A surface built largely from alanine and glycine gives a binder little to hold. Methyl groups and exposed backbone have to be met at just the right distance, while any charged side chains nearby need either a partner or continued access to water. That was the problem posed by this site on a quercetin dioxygenase-like cupin family protein from Actinomycetes.

The target sequence was: MTDRMSPLDLRTAVGELMARAAAAGGRASRVVHAAPDHGFTQLLLALVADRELSDHENPGEALLHILSGRVRLTAGVDEWELLADQHLVIPRRRHRLLALEDSTVLLTIVKGRS

The starting binder, a nanobody (VHH) of 123 residues, was: EVQLVESGGRLVRTGGSLRLSCAASGFTSNTYFVGWFRQAPGKEREVVAAIFLKSGIITHASFVKGRFTISRDNAKNTVYLQMNSLKPEDTAVYYCAAFERSPRIPGHLKPYWGQGTQVTVSS

Residues are numbered sequentially along each chain, not by an antibody scheme. The structures and every gain or loss in binding were predicted by computation, and none was checked by measurement.

The site centred on a helical stretch of the target containing Gly15, Glu16, Met18, Ala19, Ala22 and Ala23. From the binder's CDR2, Phe52 lay against Met18 and Ala19, while Thr59 touched Gly15 and hydrogen-bonded to the backbone of Glu16. Phe33 of CDR1 met Ala22, and Phe99 of CDR3 covered Ala22 and Ala23. The binder's framework added Phe37 on Ala23, Val47 on Ala19 and a hydrogen bond from the Ser62 backbone to Glu16. Reaching beyond the helix, binder Leu109 spanned target Ala22 and Val48, binder Pro106 rested on target Asp50, and binder Tyr32 on target Asp102. Each candidate was made by mutating the template, meaning the best binder so far.

The first candidate combined F99V and L109I, after which the predicted affinity for the target was much higher. In CDR3, the smaller Val99 kept target Ala22 but let go of Ala23, and Ile109 kept Ala22 while trading Val48 for Gly25. Framework Val47 also gained a contact with target Arg20. Removing a bulky ring may have let the binder settle better against the helix, although this pair alone could not assign the credit. Both mutations entered the template.

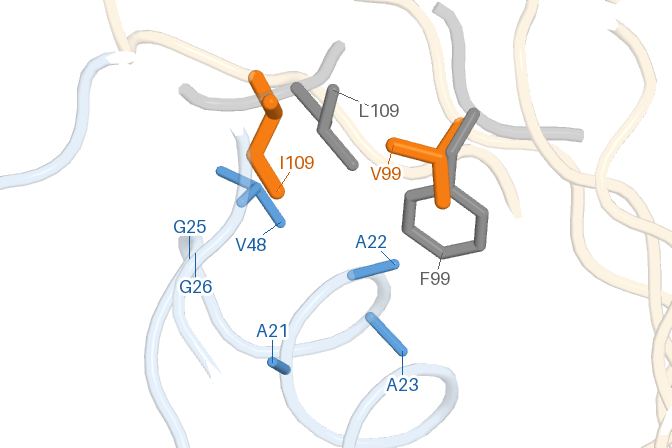
F99V and L109I near target Ala22, Ala23, Gly25 and Val48, with old side chains in gray, new ones in orange and target residues in blue. Only one of the repeated predictions is pictured each time, with dashes for its possible hydrogen bonds; the text counts only contacts that most of the models share.

With F52P and R101S, the modelled complex was much looser than with the template. Binder Phe52 had covered target Met18 and Ala19, and Arg101 of CDR3 had formed a salt bridge with target Asp102. The candidate could not be placed reliably on the target, so its new contacts were unknown. Losing the ring, losing the charge or constraining CDR2 with proline could each have contributed.

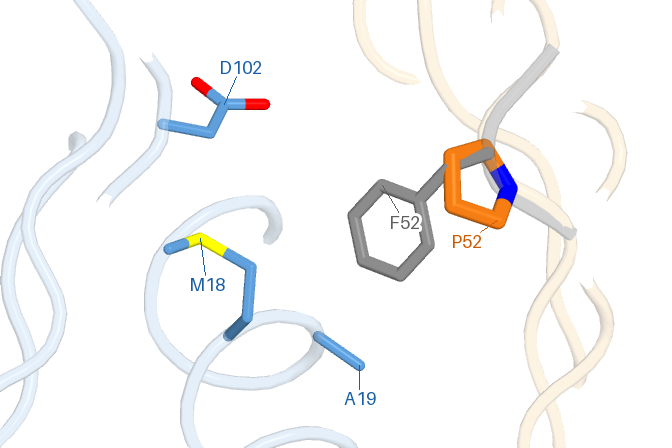
F52P, laid onto the earlier design's pose, beside target Met18, Ala19 and Asp102.

The binder bearing P106K and P111Q was predicted to stick to the target less well than the template. In CDR3, Lys106 rested on target Asp50 as the proline had, without forming a salt bridge. Gln111 lay against target Ala23 and hydrogen-bonded to its backbone, where Pro111 had only grazed it. These contacts did not explain the decline. Since proline restricts the backbone, replacing two may have left the loop less well organized.

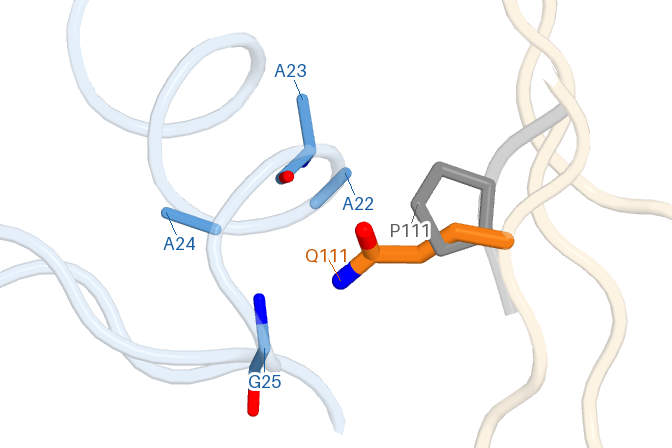
P111Q beside target Ala22, Ala23, Ala24 and Gly25.

For V99M, the prediction in short was weaker binding. The longer Met99 reached target Ala23 as well as Ala22, but binder Ile109 lost Ala22 and binder Val47 lost target Arg20. A long side chain facing these small alanines probably propped the surfaces apart, gaining a local contact at the expense of others. The template kept valine.

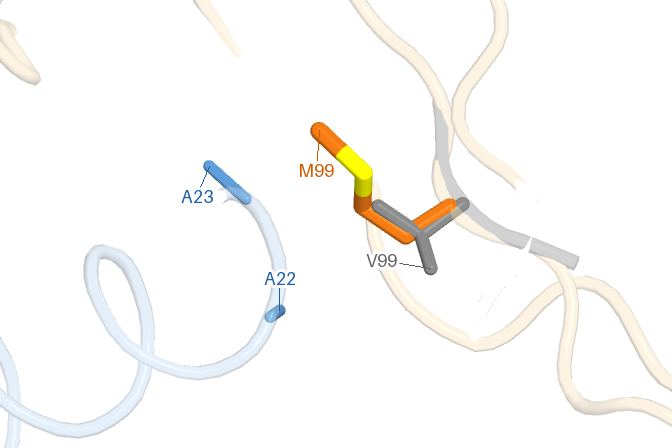
V99M opposite target Ala22 and Ala23.

Following I109V and P111I, the target was expected to be bound far more weakly than by the template. Binder Val109, one carbon smaller than isoleucine, retained target Gly25 but no longer reached Ala22. Ile111 made fuller contact with target Ala23 than proline had. A gap over Ala22 and a change in loop shape were both plausible causes, and neither mutation was kept.

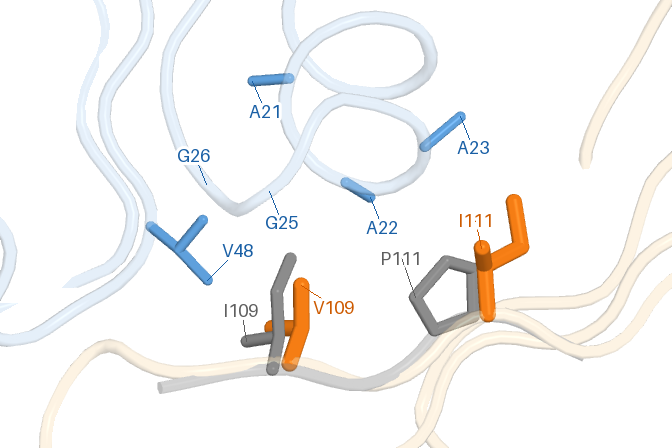
I109V and P111I with target Ala22, Ala23, Gly25 and Val48.

The computed affinity of the candidate with G107K and I109L came out ahead of the template's. In CDR3, Gly107 had only brushed the target stretch from Val48 to Arg51, whereas Lys107 lay against Asp50 and Arg51. Leu109, the starting residue, again spanned target Ala22 and Val48 and gave up Gly25. Binder Tyr32 gained a hydrogen bond to target Asp102, and Val99 reached target Ala23. Either lysine's added reach or leucine's fit between two nonpolar side chains could have helped. This candidate became the template.

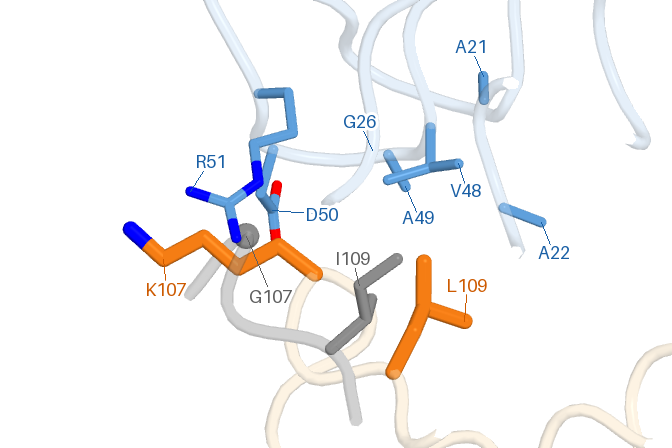
G107K and I109L with target Ala22, Val48, Asp50 and Arg51.

After V99F and K107F, the predicted affinity was lower. Binder Phe99 touched target Ala23 but lost Ala22. Phe107 spread over target Val48, Asp50 and Arg51, and its backbone hydrogen-bonded to that of Gly26. Elsewhere, binder Thr59 and Ser62 gained hydrogen bonds and Tyr32 met target Val48, but Phe33 left target Ala19, Val47 left target Arg20, and the Arg101 salt bridge broke. As with methionine, bulk at position 99 may have disturbed the fit along the helix.

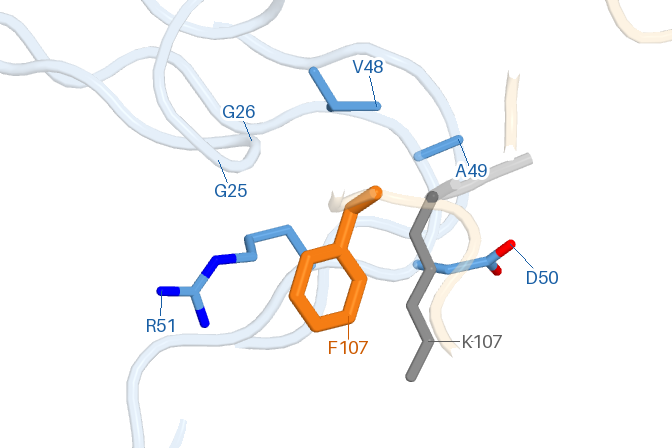
K107F among target Gly26, Val48, Asp50 and Arg51.

With K107F alone, the modelled complex was about as tight as with the template. The ring kept target Asp50 and Arg51 and added Ala49. Binder Arg101 switched from target Asp102 to a salt bridge with Asp50 and a hydrogen bond to the Ala49 backbone, while Tyr32 gained target Val48 and Val99 lost both alanines. These exchanges apparently balanced, which pointed to V99F as the likelier liability in the previous candidate. Lys107 stayed in the template.

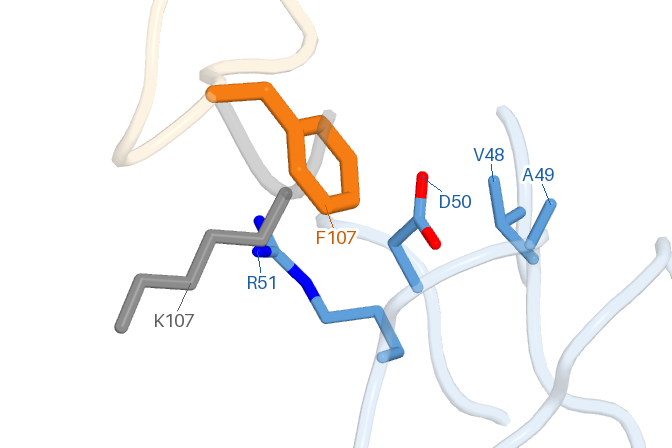
K107F, with the old binder laid onto the new pose, beside target Val48, Ala49, Asp50 and Arg51.

The binder carrying K107W and L109A was predicted to hold the target far less well than the template did. Trp107 covered target Val48, Asp50 and Arg51, and binder Phe33 gained target Ala23. Ala109, however, scarcely reached Ala22 and lost Val48. The result echoed the earlier shortening to valine, suggesting that position 109 needed a larger aliphatic side chain, though a cost from tryptophan could not be excluded.

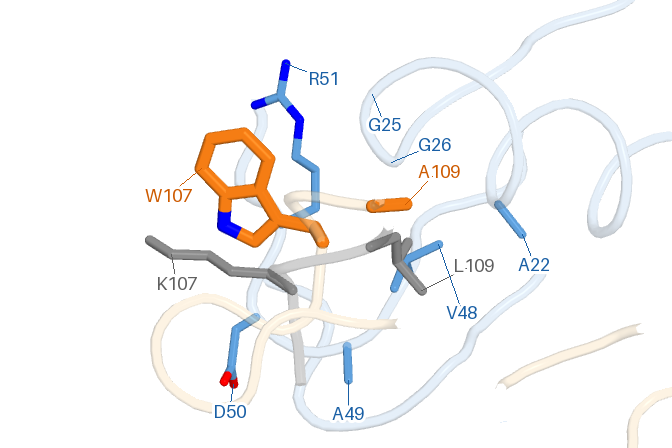
K107W and L109A with target Ala22, Val48, Asp50 and Arg51.

For F52M with K107F, the forecast was much weaker binding. Binder Met52 kept target Met18 but lost Ala19. Phe107 lay on target Val48, Asp50 and Arg51, and Arg101 again moved to Asp50, while Val99 lost target Ala23 and Leu109 lost target Ala22. Because K107F alone had been neutral, F52M was the probable cause. A flexible chain seemed a poor substitute for a flat ring able to cover adjacent helix residues.

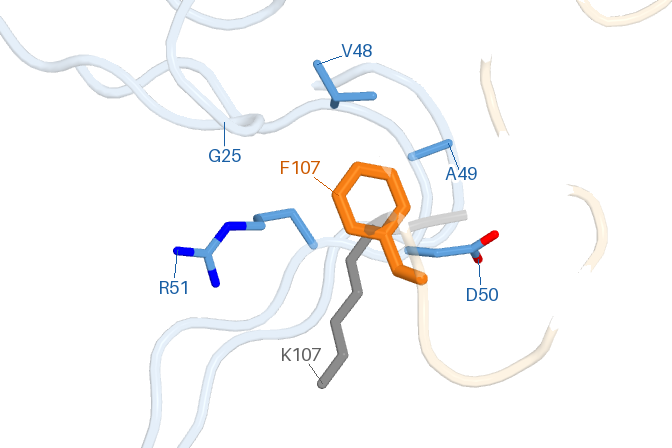
K107F near target Gly25, Val48, Asp50 and Arg51, with the old binder laid onto the new pose.

Following Y32M and P111F, the target was expected to be held much more loosely than by the template. In CDR1, Tyr32 had touched target Ala22 and Asp102 and hydrogen-bonded to the latter. Met32, with no hydroxyl, met only target Met18. Binder Phe111 covered target Ala22 and Ala23, Val99 lost Ala23, and Thr59 gained a hydrogen bond to the backbone of target Thr12. The missing tyrosine, crowding by the new ring, or both could have been responsible.

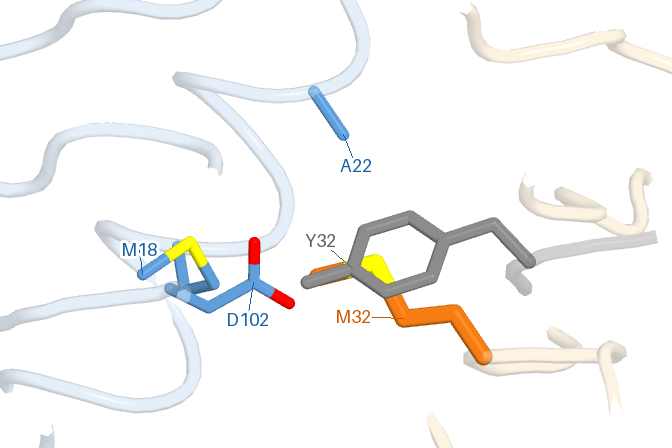
Y32M near target Met18, Ala22 and Asp102.

Set against the template, the computed affinity of the Y32A candidate fell far behind. No dependable arrangement of the complex emerged, but this single mutation showed that the prediction relied on binder Tyr32. Tyrosine plausibly suited this mixed patch by offering a ring to target Ala22 and a hydrogen-bond donor to Asp102, and alanine's methyl group could replace neither.

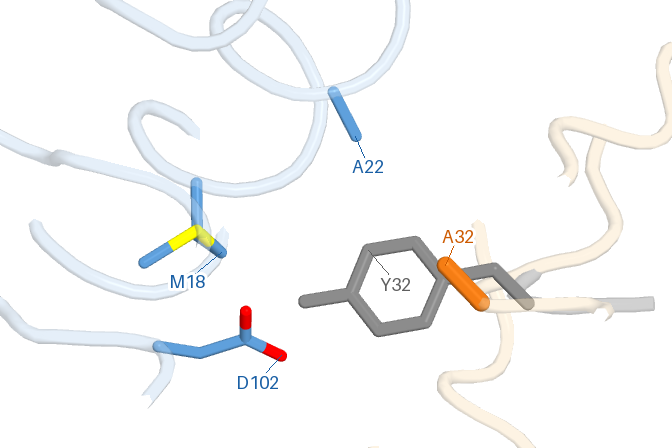
Y32A near target Met18, Ala22 and Asp102.

After F52V and R101L, the predicted affinity was much lower. The binder's position was too uncertain for new contacts to be read. Both replacements were hydrophobic, but valine offered less surface than the ring that had covered target Met18 and Ala19, and leucine had no charge to pair with target Asp102. Nonpolar character alone was apparently not enough.

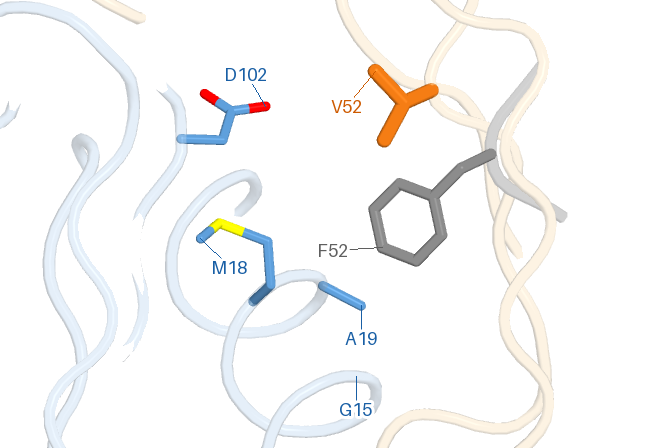
F52V with target Gly15, Met18, Ala19 and Asp102.

The complex formed with F52L and R101A was modelled as far looser than the template's. Once more the ring on the target helix and the partner of target Asp102 were removed together, and once more no reliable binding geometry resulted. Since Arg101 had changed only alongside Phe52, its own contribution remained unresolved.

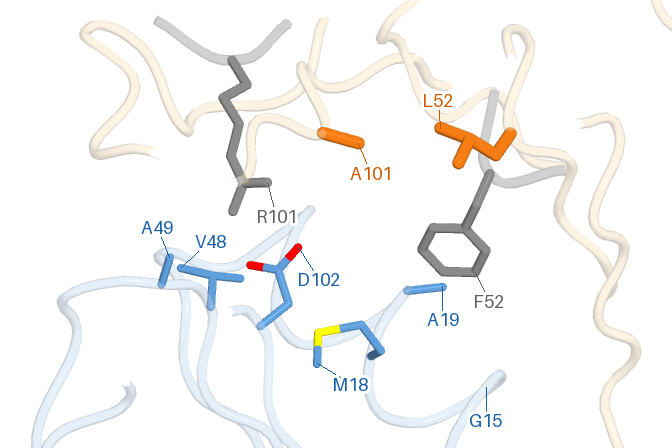
F52L and R101A, laid onto the earlier design's pose, with target Met18, Ala19, Val48 and Asp102.

The binder bearing F33M was predicted to stick to the target better than the template. In CDR1, Met33 touched target Ala19 and Ala22 just as phenylalanine had, and the only other change was that binder Val99 lost target Ala23. The contacts therefore did not explain the gain, although a slimmer, flexible side chain may have fitted the two methyl groups more comfortably. Met33 joined the template.

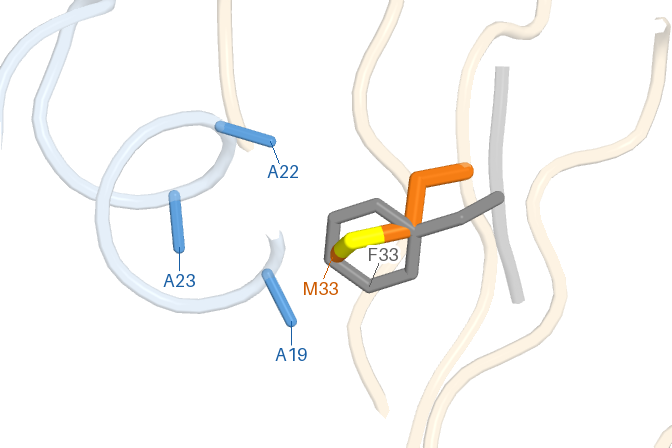
F33M opposite target Ala19, Ala22 and Ala23.

For F52L with T59N, the computed verdict was weaker binding. In CDR2, Leu52 made no lasting contact where phenylalanine had covered target Met18 and Ala19. Asn59 stayed on target Gly15 but lost the hydrogen bond to the Glu16 backbone, and framework Val47 also lost Glu16. Either mutation could have loosened the hold on the helix. The decline was milder than with F52L and R101A, hinting that Arg101 mattered, though the templates differed.

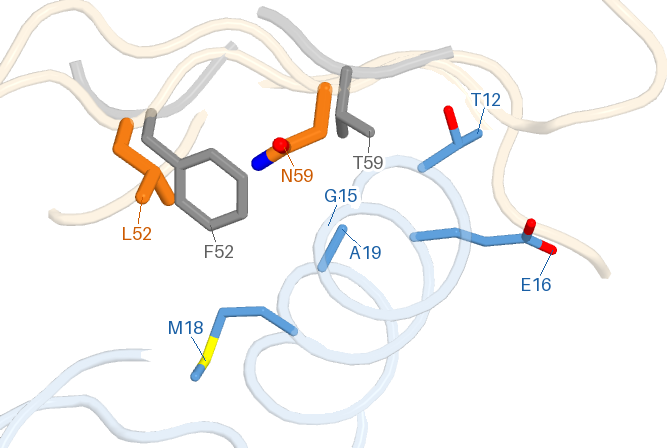
F52L and T59N along target Gly15, Glu16, Met18 and Ala19.

Following I105R and K107G, the target was expected to be bound about as well as by the template. Position 105 in CDR3 made no persistent contact with either side chain. Gly107 gave up lysine's packing against target Asp50 and Arg51 but kept the backbone hydrogen bond to Arg51 present in this template. Binder Pro106, His108 and Tyr32 picked up target Asp50, Arg51 and Val48 respectively, perhaps compensating for that loss and for a broken Arg101 salt bridge. The template was unchanged.

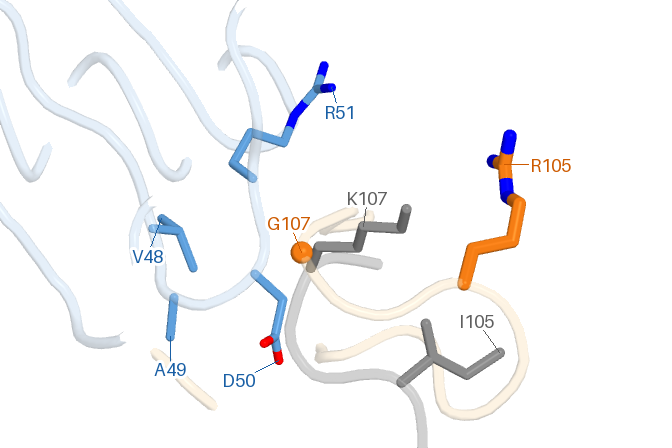
I105R and K107G near target Val48, Ala49, Asp50 and Arg51.

The computed affinity of the candidate with M33I and F52R came out far behind the template's. Binder Met33 and Phe52 had together covered target Met18, Ala19 and Ala22, and their replacements yielded no trustworthy placement. Arginine would have brought a charge to a nonpolar patch, and branched isoleucine may have fitted less readily than methionine, but the two effects could not be separated.

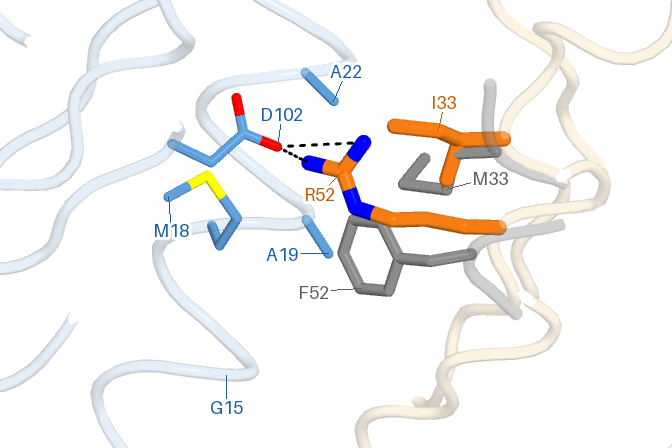
M33I and F52R with target Met18, Ala19, Ala22 and Asp102.

The best design overall was the template established by F33M. It differed from the start by F33M, F99V and G107K, with position 109 back at leucine. It was predicted to bind far better than the starting binder, and confidence in its modelled interface was moderate.

Its sequence was: EVQLVESGGRLVRTGGSLRLSCAASGFTSNTYMVGWFRQAPGKEREVVAAIFLKSGIITHASFVKGRFTISRDNAKNTVYLQMNSLKPEDTAVYYCAAVERSPRIPKHLKPYWGQGTQVTVSS

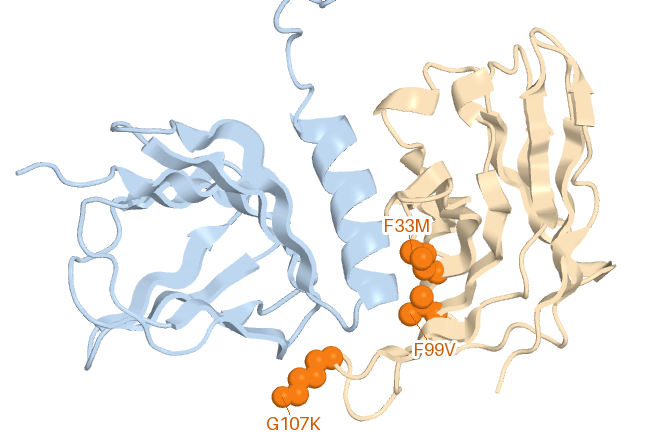
The whole final complex, with the target in pale blue, the binder in pale orange and the side chains of F33M, F99V and G107K as orange spheres.

Taken together, the predictions favored closely fitted nonpolar side chains along the target helix. On the binder, that meant phenylalanine at 52 over target Met18 and Ala19, methionine at 33 over Ala19 and Ala22, compact valine at 99 against Ala22, and leucine at 109 between Ala22 and Val48, although leucine was never compared with isoleucine in isolation. Framework Phe37, Val47, Ala61 and Trp113 completed this surface. Among the polar contacts, binder Tyr32 facing target Asp102 had the clearest support. Binder Thr59 and Arg101 seemed worth keeping, but neither was mutated alone, and the salt bridge to Asp102 could be lost with no net predicted cost. Position 107 appeared permissive, accommodating lysine, phenylalanine or, alongside I105R, glycine.

The predictions argued against adding bulk at binder position 99, shortening 109, or removing the rings at 32 and 52. Every candidate that replaced Pro111 also fared worse, though always with a second mutation present. On this alanine-rich surface, they gave little reason to seek an extra local contact if it disturbed the fit of the neighbouring side chains.